Designing an antibody Fv against an AbiEi family antitoxin

Target, a type IV toxin-antitoxin system AbiEi family antitoxin domain-containing protein from Pseudomonadota: MDRITAIERLNAFDKQGRYVFTSRDLAKIFHEDTPRAFNAGLNRLVKDGILTRAIRGVYVYNHAKSKDAYTLERIVLALRRGEYNYLSLESALSEYGVISQIPIDRITVMTTGRSEEHKTPFGVIEFTHTKRPPEQILQDTYFGNSPLRQATKKTALRDLRRVGRNTHLIDESELHHESES

Starting Fv: VH: QVQLQQSGPRLVRPSQTLSLTCAISGDSIDSYLYVWSWIRQSPSRGLEWLGRTRVAEQQQNDYAVSVKSRITVNPDTSRNQFTLQLNSVTPEDTALYYCARTTLRYKRGGNPYIDYWGQGTLVTVSS VL: QSALTQPASVSGSPGQSITISCTGTSSDVDLGKSVNWYQQHPDKAPKVLLYEVSKRASGVSSRFSGSKSGNTASLTISGLQAEDQADYHCSSRGSGGREVFGGGTKLTVL

Modelled complex:
């Protein structure tokens, strides 16, 4: 694909709020390219700074006007399609003000997939496996103003205690003031 | 310009299913920027959020506790519309029903807000 | 009772300023984050007036302003005009991320 055509197509998705893509997504967007032409074009878009490779197989459109504070969450969703994922542990508890001392460029995600950690140019994604069945995950989490579902305060606390870490950072006074926010 | 056009019956008998459709023009139901909601309004309860569906990525629905056992919201991407189904209605379900577009494209800590409403459909539940 | 409390009615004369309050009445609602305001004329759908406490939606007059103090949000209308006569609804995030509306306030312009 040529640069102008690439930007035009990526801008069309950006108008609908989409700025994170897998390699498979991009192959569908540029379906007329041969595999070699597609891979060469993809490498050129990264070299030119139009795309950032967040992780192998996941790309961010740098010129997107729709970019927001949720780039890491969108990378999670792109990376783990077919799994259930939700913000929990320290990241969710920090949102509730229950824990105050965590890195701002790190998110902690419970997943039905494998536990692992990914370092990206946009921050660190930490996956922790949960045995919780999908129906229970949907009951114990919600989607609000974020593309990634978030655990309730109660569920995030339960997850943190079950994992058995950073429990000394819990602000006990905040537990009694907000029950499920 | 975005428009939400509602359709469906205005009279439903008790115990039956209330079914309404919202057709979207000027936007795509699978947009990453928005979720699609149903709200109702009655003199006794005012505005009451019923539920929402998000189609982008993986379809996900959230419903109000008061109706969660009876409600289904179904998107139809091929027709760019979404439906409300409310089972086992009673006269308490008589209300003016609105579909709505709700923004979720926010900075952390923000709340969603409704930027477009359908025209409203007054549904009466009576025998 | 609603988790967001608004006065049932408010009245004012043209040119005056009026304020409509919205107070969280339950631990399930936290106005400390954000509040939205909707205007609804008779027989019309609501429309967004303010979001994120004080940000005006497109085309909304600067006569409309919003503020928050503690668990109470306020909508202020300055230079009251006849077309401001409408119902006004506040909303916020409730428990589990669900949207919650106040009971609404009928504004009468005398």

Binder residues carry VH or VL, target residues have no prefix, and numbering is sequential along each chain. At the start, CDR-H1 meets the Q16–R18 loop, CDR-H2 gathers around F143 and reaches R81 and R149, and CDR-H3 touches Y70, E95, G144 and N145. All structures and binding effects here are predictions, so experiments might disagree. Each trial modifies the best design so far, called the template.

1. Problem: VH R108 forms a salt bridge with E95, and VL G97 grazes Y142. How do VH R108K and VL G97N change binding? Solution: They erode predicted binding. VL N97 rests against Y142 and G144, but the bridge and CDR-H3's backbone hydrogen bonds to Y70 disappear. Lysine keeps the charge yet may lack arginine's reach.

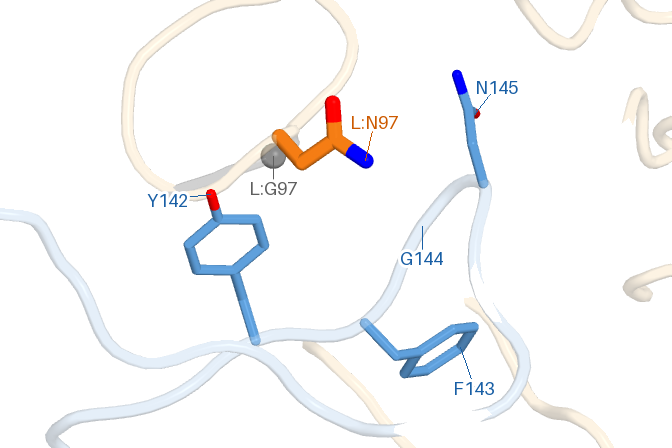
VL G97N beside Y142 and G144, with the old side chain gray, the new one orange and target residues blue. In every panel, a dashed line is a polar contact in that particular model; some don't hold up in repeat predictions, and the text doesn't count them.

2. Problem: VH E57 pairs with R81, while VH Q60 touches F143 and hydrogen-bonds to R149. Do VH E57I and VH Q60Y strengthen binding? Solution: No, predicted binding weakens greatly. No reliable pose emerges, so blaming the removed charge is only a guess.

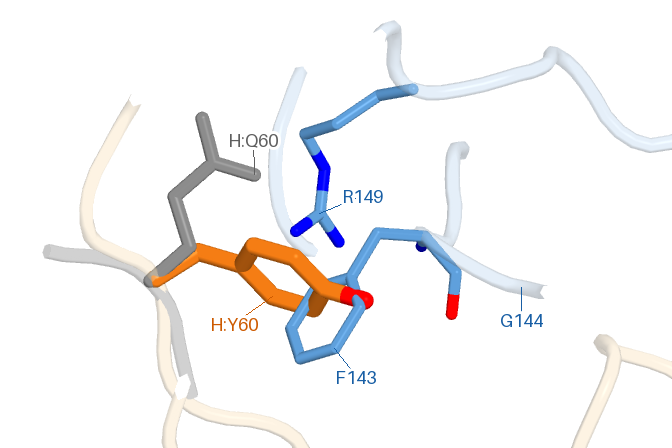
VH Q60Y near F143 and R149, with the variant laid onto the template's pose.

3. Problem: VH S28 brushes Q16, and VH L104 lies against G144. What happens with VH S28R and VH L104R? Solution: Predicted binding decreases sharply, and the Fv cannot be placed with confidence. A long, charged side chain may fit poorly against the G144 backbone.

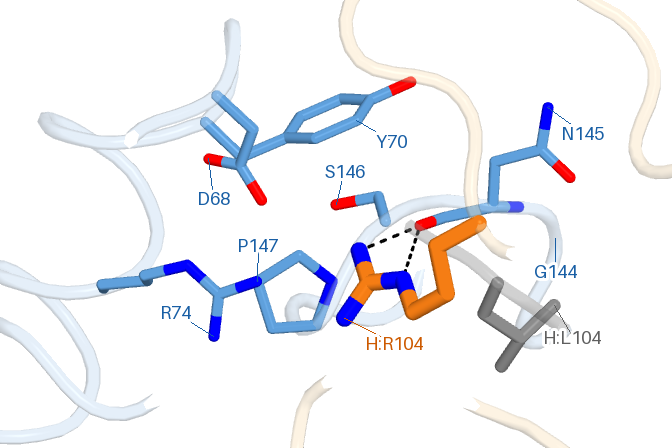
VH L104R near Y70, R74 and G144–P147.

4. Problem: VH Y32 bonds to the Q16 backbone and R18 and covers G17; VH A56 has no steady contact. Do VH Y32E and VH A56G qualify as an improvement? Solution: They don't; computed binding drops steeply. VH E32 keeps only the backbone bond, and VH G56 adds no contact. Lost ring packing is a likely cause, though glycine may also loosen CDR-H2.

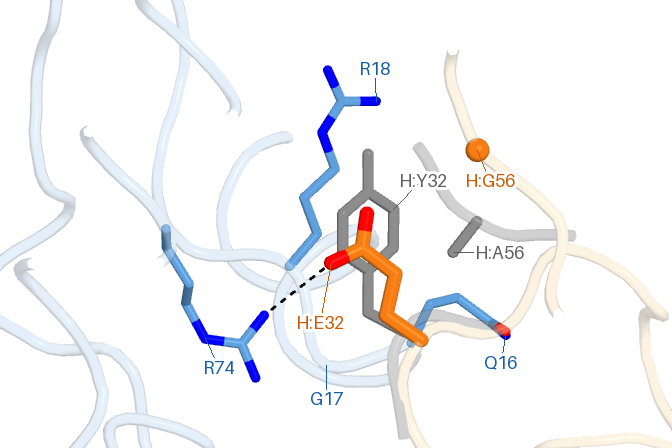
VH Y32E and VH A56G with Q16–R18 and R74.

5. Problem: VH S28 skims Q16, and the VH K107 backbone bonds to Y70. Is a design with VH S28L and VH K107V better, worse or equivalent? Solution: Worse, by prediction. VH L28 finds no steady partner, and VH V107 loses the bond, perhaps because branched valine alters the loop's shape.

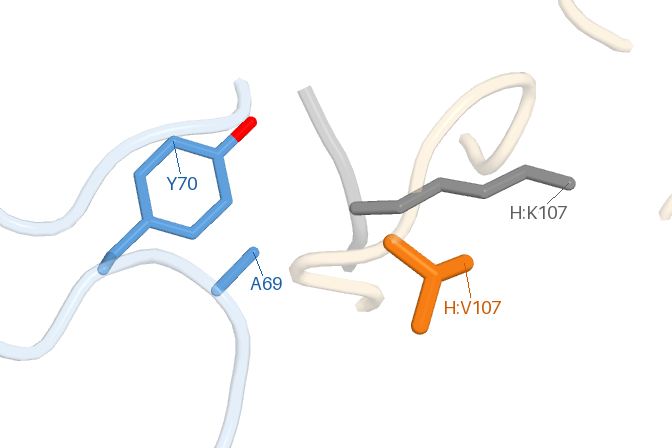
VH K107V beside A69 and Y70.

6. Problem: VL R93 lightly touches Y142 and N145; VL G94 has no stable contact. How do VL R93L and VL G94A affect binding? Solution: They boost predicted binding, and both enter the template. VL L93 only grazes N145 and VL A94 stays out of contact, so the contacts do not explain the gain.

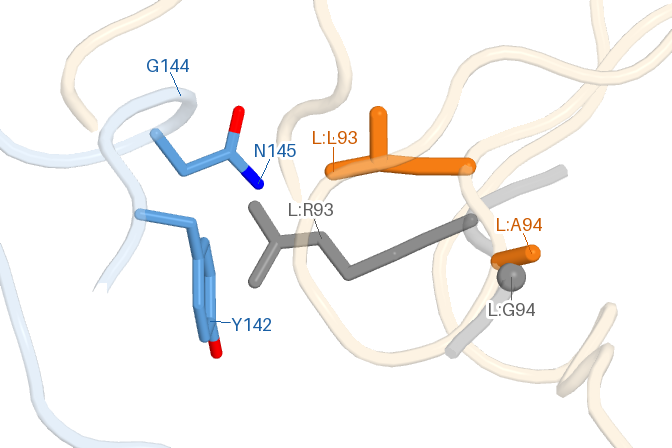
VL R93L and VL G94A near Y142, G144 and N145.

7. Problem: VH R105 brushes N145, and VL S95 has no steady partner. Do VH R105P and VL S95D bring stronger binding? Solution: Yes, stronger binding is predicted, and both are carried forward. VH P105 and VH P112 settle against N145 as VH Y106 leaves it. VL D95 touches T152 and hydrogen-bonds to Y96 and the K153 backbone. Proline may steady CDR-H3, and the aspartate's bonds may outweigh repulsion from nearby E178.

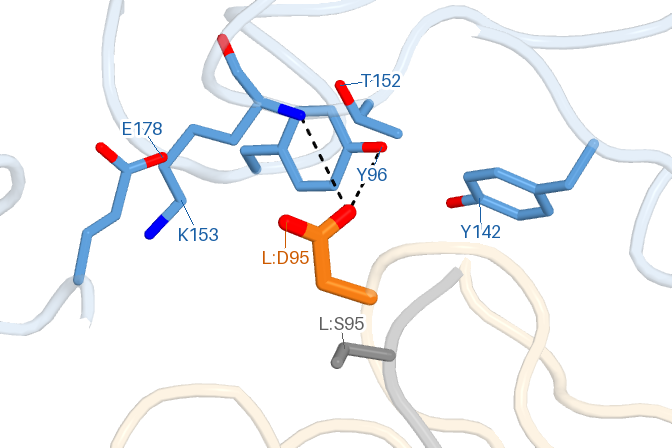
VL S95D among Y96, T152, K153 and E178.

8. Problem: VL K33 bonds to the E95 backbone, and VL G97 skims Y142. What follows from VL K33D and VL G97V? Solution: Modelled binding decreases greatly. VL D33 loses the bond, plausibly because aspartate cannot donate to a carbonyl. VL V97 meets Y142 and G144, as asparagine does in trial 1, so filling that space may be unhelpful.

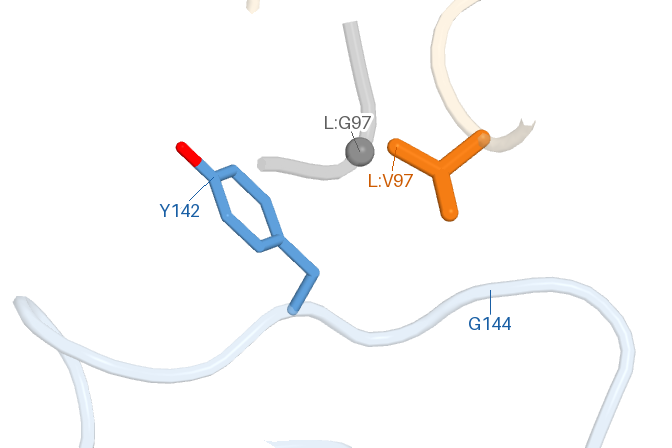
VL G97V beside Y142 and G144.

9. Problem: VH Y32 lies along Q16–R18, and VH V35 touches F143. Do VH Y32H and VH V35M earn a place in the template? Solution: They don't; predicted binding is about flat. VH H32 keeps the packing and backbone bond without the R18 hydrogen bond, while VH M35 also reaches G144. Alongside trial 4, this suggests the ring matters more than the hydroxyl.

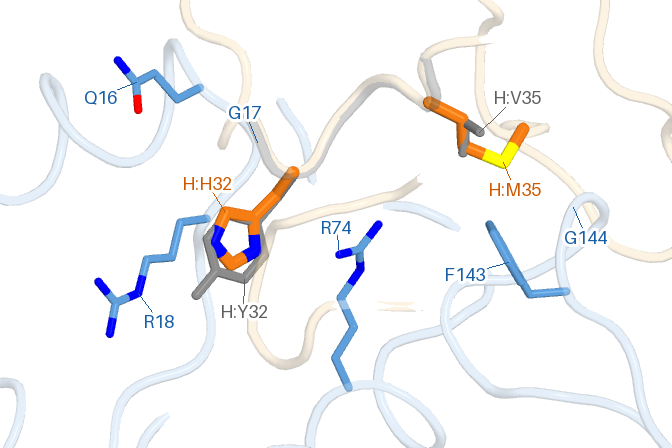
VH Y32H and VH V35M with Q16–R18, F143 and G144.

10. Problem: VH L33 rests on Q16 and G17; VH E57 touches L77 and pairs with R81. How does a design with VH L33F and VH E57Y compare? Solution: It is a far worse predicted binder. VH F33 adds S66, and VH Y57 meets R74, L77 and P147. The extra packing apparently cannot replace the salt bridge, though either ring could be responsible.

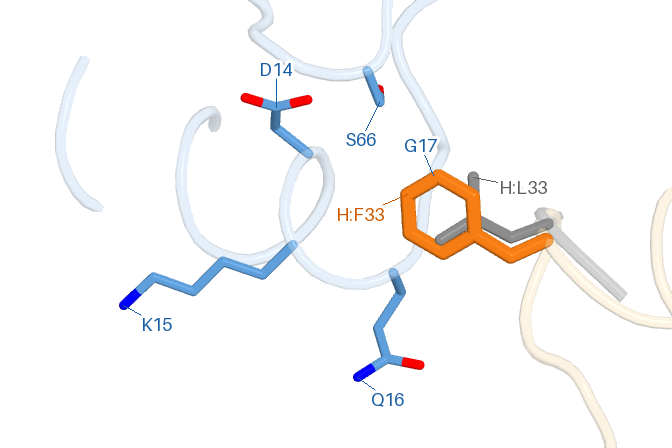
VH L33F near Q16, G17 and S66.

11. Problem: VH L33 covers Q16 and G17; VH R54 lies against F143 and bonds to the P147 backbone. What do VH L33V and VH R54E do to binding? Solution: They severely erode predicted binding. The pose shifts, VH V33 hardly reaches its partners, and VH E54 retains only F143. A shorter side chain and a lost hydrogen-bond donor may both contribute.

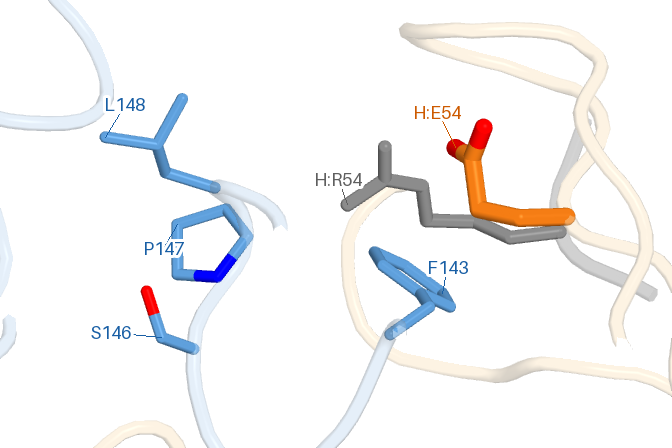
VH R54E near F143 and P147.

12. Problem: VH L104 touches G144 and S146; VH R108 contacts A69 and Y70 and now bridges E73 and E95. Do VH L104N and VH R108H tighten binding? Solution: No, computed binding weakens. In a shifted pose, VH N104 just grazes G144 and VH H108 has no steady contact. Shorter and mostly neutral, histidine probably suits the acidic pair poorly.

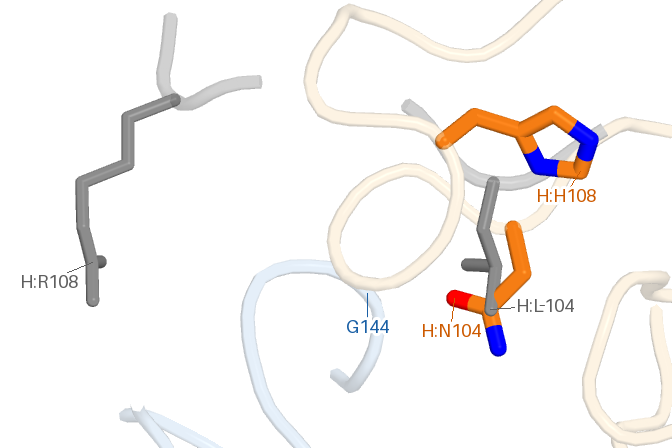
VH R108H and VH L104N with G144, the old binder laid onto the new pose.

13. Problem: VH Q60 contacts F143 and R149, and VH Y106 lies along K67–A69. What happens with VH Q60Y and VH Y106E? Solution: Predicted binding roughly stays put, and the template stands. VH Y60 keeps the packing but not the R149 hydrogen bond; VH E106 keeps only a backbone bond to A69. Both positions seem tolerant, making VH E57I the likelier culprit in trial 2.

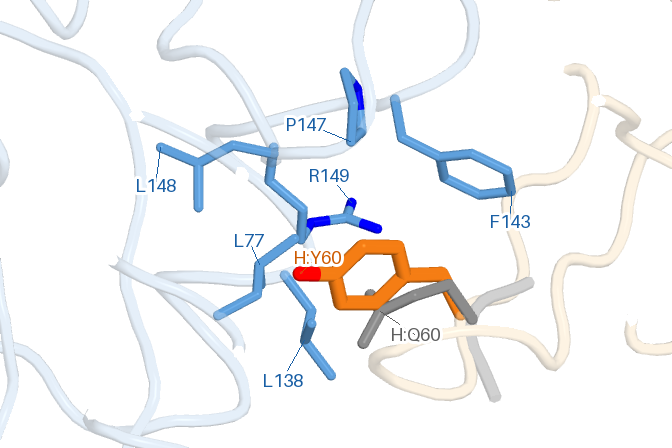
VH Q60Y near F143, P147 and R149.

14. Problem: VH S28 grazes Q16, while VH R52 presses against F143 and bonds to its backbone. Are VH S28T and VH R52Y worth keeping? Solution: They aren't; modelled binding falls steeply. VH T28 still grazes Q16, but VH Y52 scarcely meets F143, and the pose moves. VH V35 and VH R54 also lose F143, suggesting that VH R52 anchors this cluster.

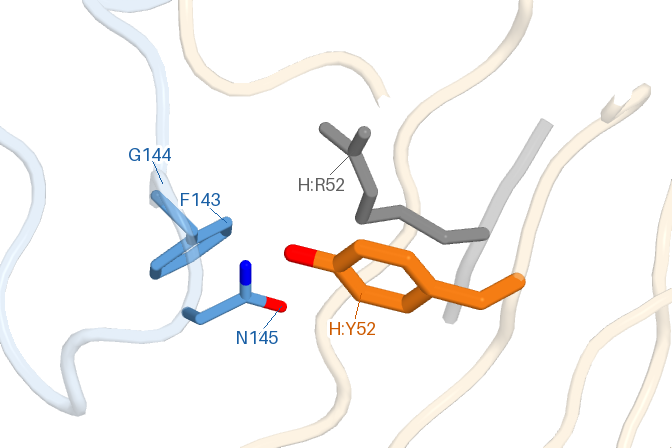
VH R52Y beside F143–N145.

15. Problem: VH P105 rests on N145, and VL K33 bonds to the E95 backbone. Do VH P105Y and VL K33T make a better, worse or equivalent binder? Solution: A worse one is predicted. CDR-H3 gains backbone bonds to N145, but VL T33 loses E95 and VL D95 loses its Y96 bond. As in trial 8, losing lysine's long reach may matter.

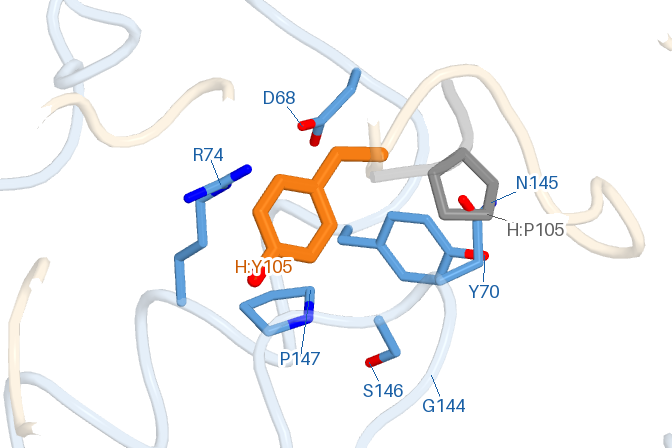
VH P105Y near Y70 and G144–P147.

16. Problem: VH L33 touches Q16 and G17, and VH L104 touches G144 and S146. How do VH L33Q and VH L104N alter binding? Solution: They erode predicted binding. VH Q33 keeps its neighbours, but VH N104 only skims the loop, and VH E57 trades R81 for R74. As in trial 12, asparagine may pack less well than leucine.

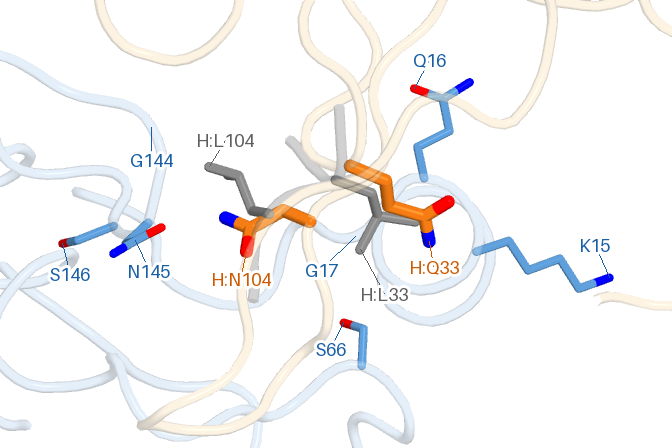
VH L33Q and VH L104N with Q16, G17 and G144–S146.

17. Problem: VH S31 bonds to the Q16 backbone, and VL D95 to Y96 and the K153 backbone. Do VH S31N and VL D95F give stronger binding? Solution: No, predicted binding weakens. VH N31 and VL F95 merely lie against Q16 and Y96 respectively, suggesting that packing cannot replace these hydrogen bonds.

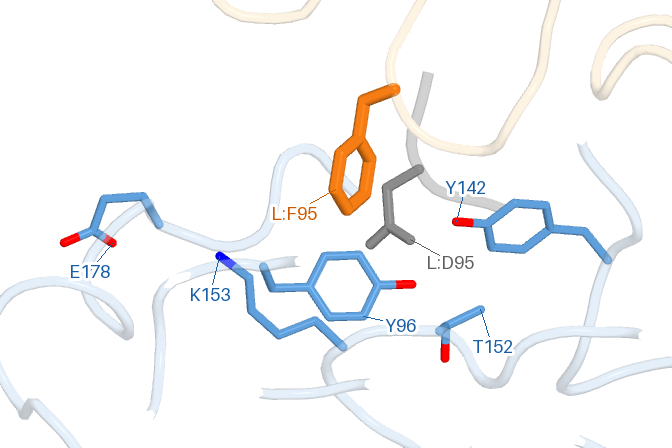
VL D95F among Y96, T152, K153 and E178.

The best design comes from trial 7 and carries the substitutions VH R105P, VL R93L, VL G94A and VL S95D. It is predicted to bind far better than the start, with a confidently modelled interface.

Final Fv: VH: QVQLQQSGPRLVRPSQTLSLTCAISGDSIDSYLYVWSWIRQSPSRGLEWLGRTRVAEQQQNDYAVSVKSRITVNPDTSRNQFTLQLNSVTPEDTALYYCARTTLPYKRGGNPYIDYWGQGTLVTVSS VL: QSALTQPASVSGSPGQSITISCTGTSSDVDLGKSVNWYQQHPDKAPKVLLYEVSKRASGVSSRFSGSKSGNTASLTISGLQAEDQADYHCSSLADGGREVFGGGTKLTVL

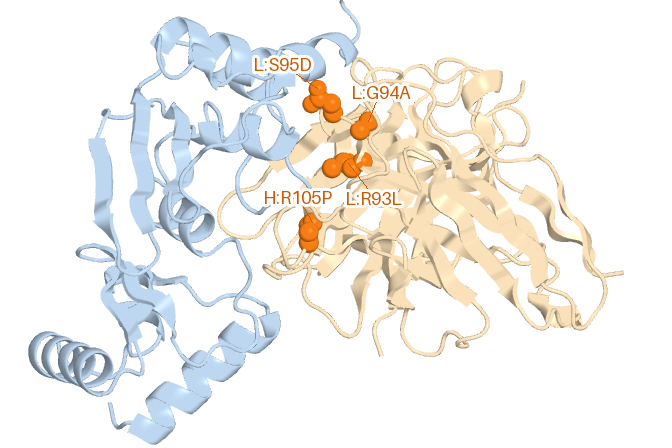
The final complex, with the target pale blue, the binder pale orange and substituted side chains as orange spheres.

What does this target want? Substitutions come in pairs here, so single-position preferences are inferences. Around F143, the predictions favor arginines at VH 52 and VH 54, which both pack and donate hydrogen bonds to the target backbone, with nonpolar VH L104 and VH P105 along G144–S146. At Q16–R18, they favor small, polar VH S31, a ring at VH 32 and leucine at VH 33.

They also favor matched polar partners: VH E57 for R81, VH R108 for E73 and E95, VL K33 for the E95 backbone, and VL D95 for Y96 and K153, preceded by VL L93 and VL A94. VH 60 and VH 106 appear to tolerate change. The predictions argue against removing or reversing the matched charges, putting polar residues at VH 104, enlarging VL G97, and trading anchoring bonds for bulk.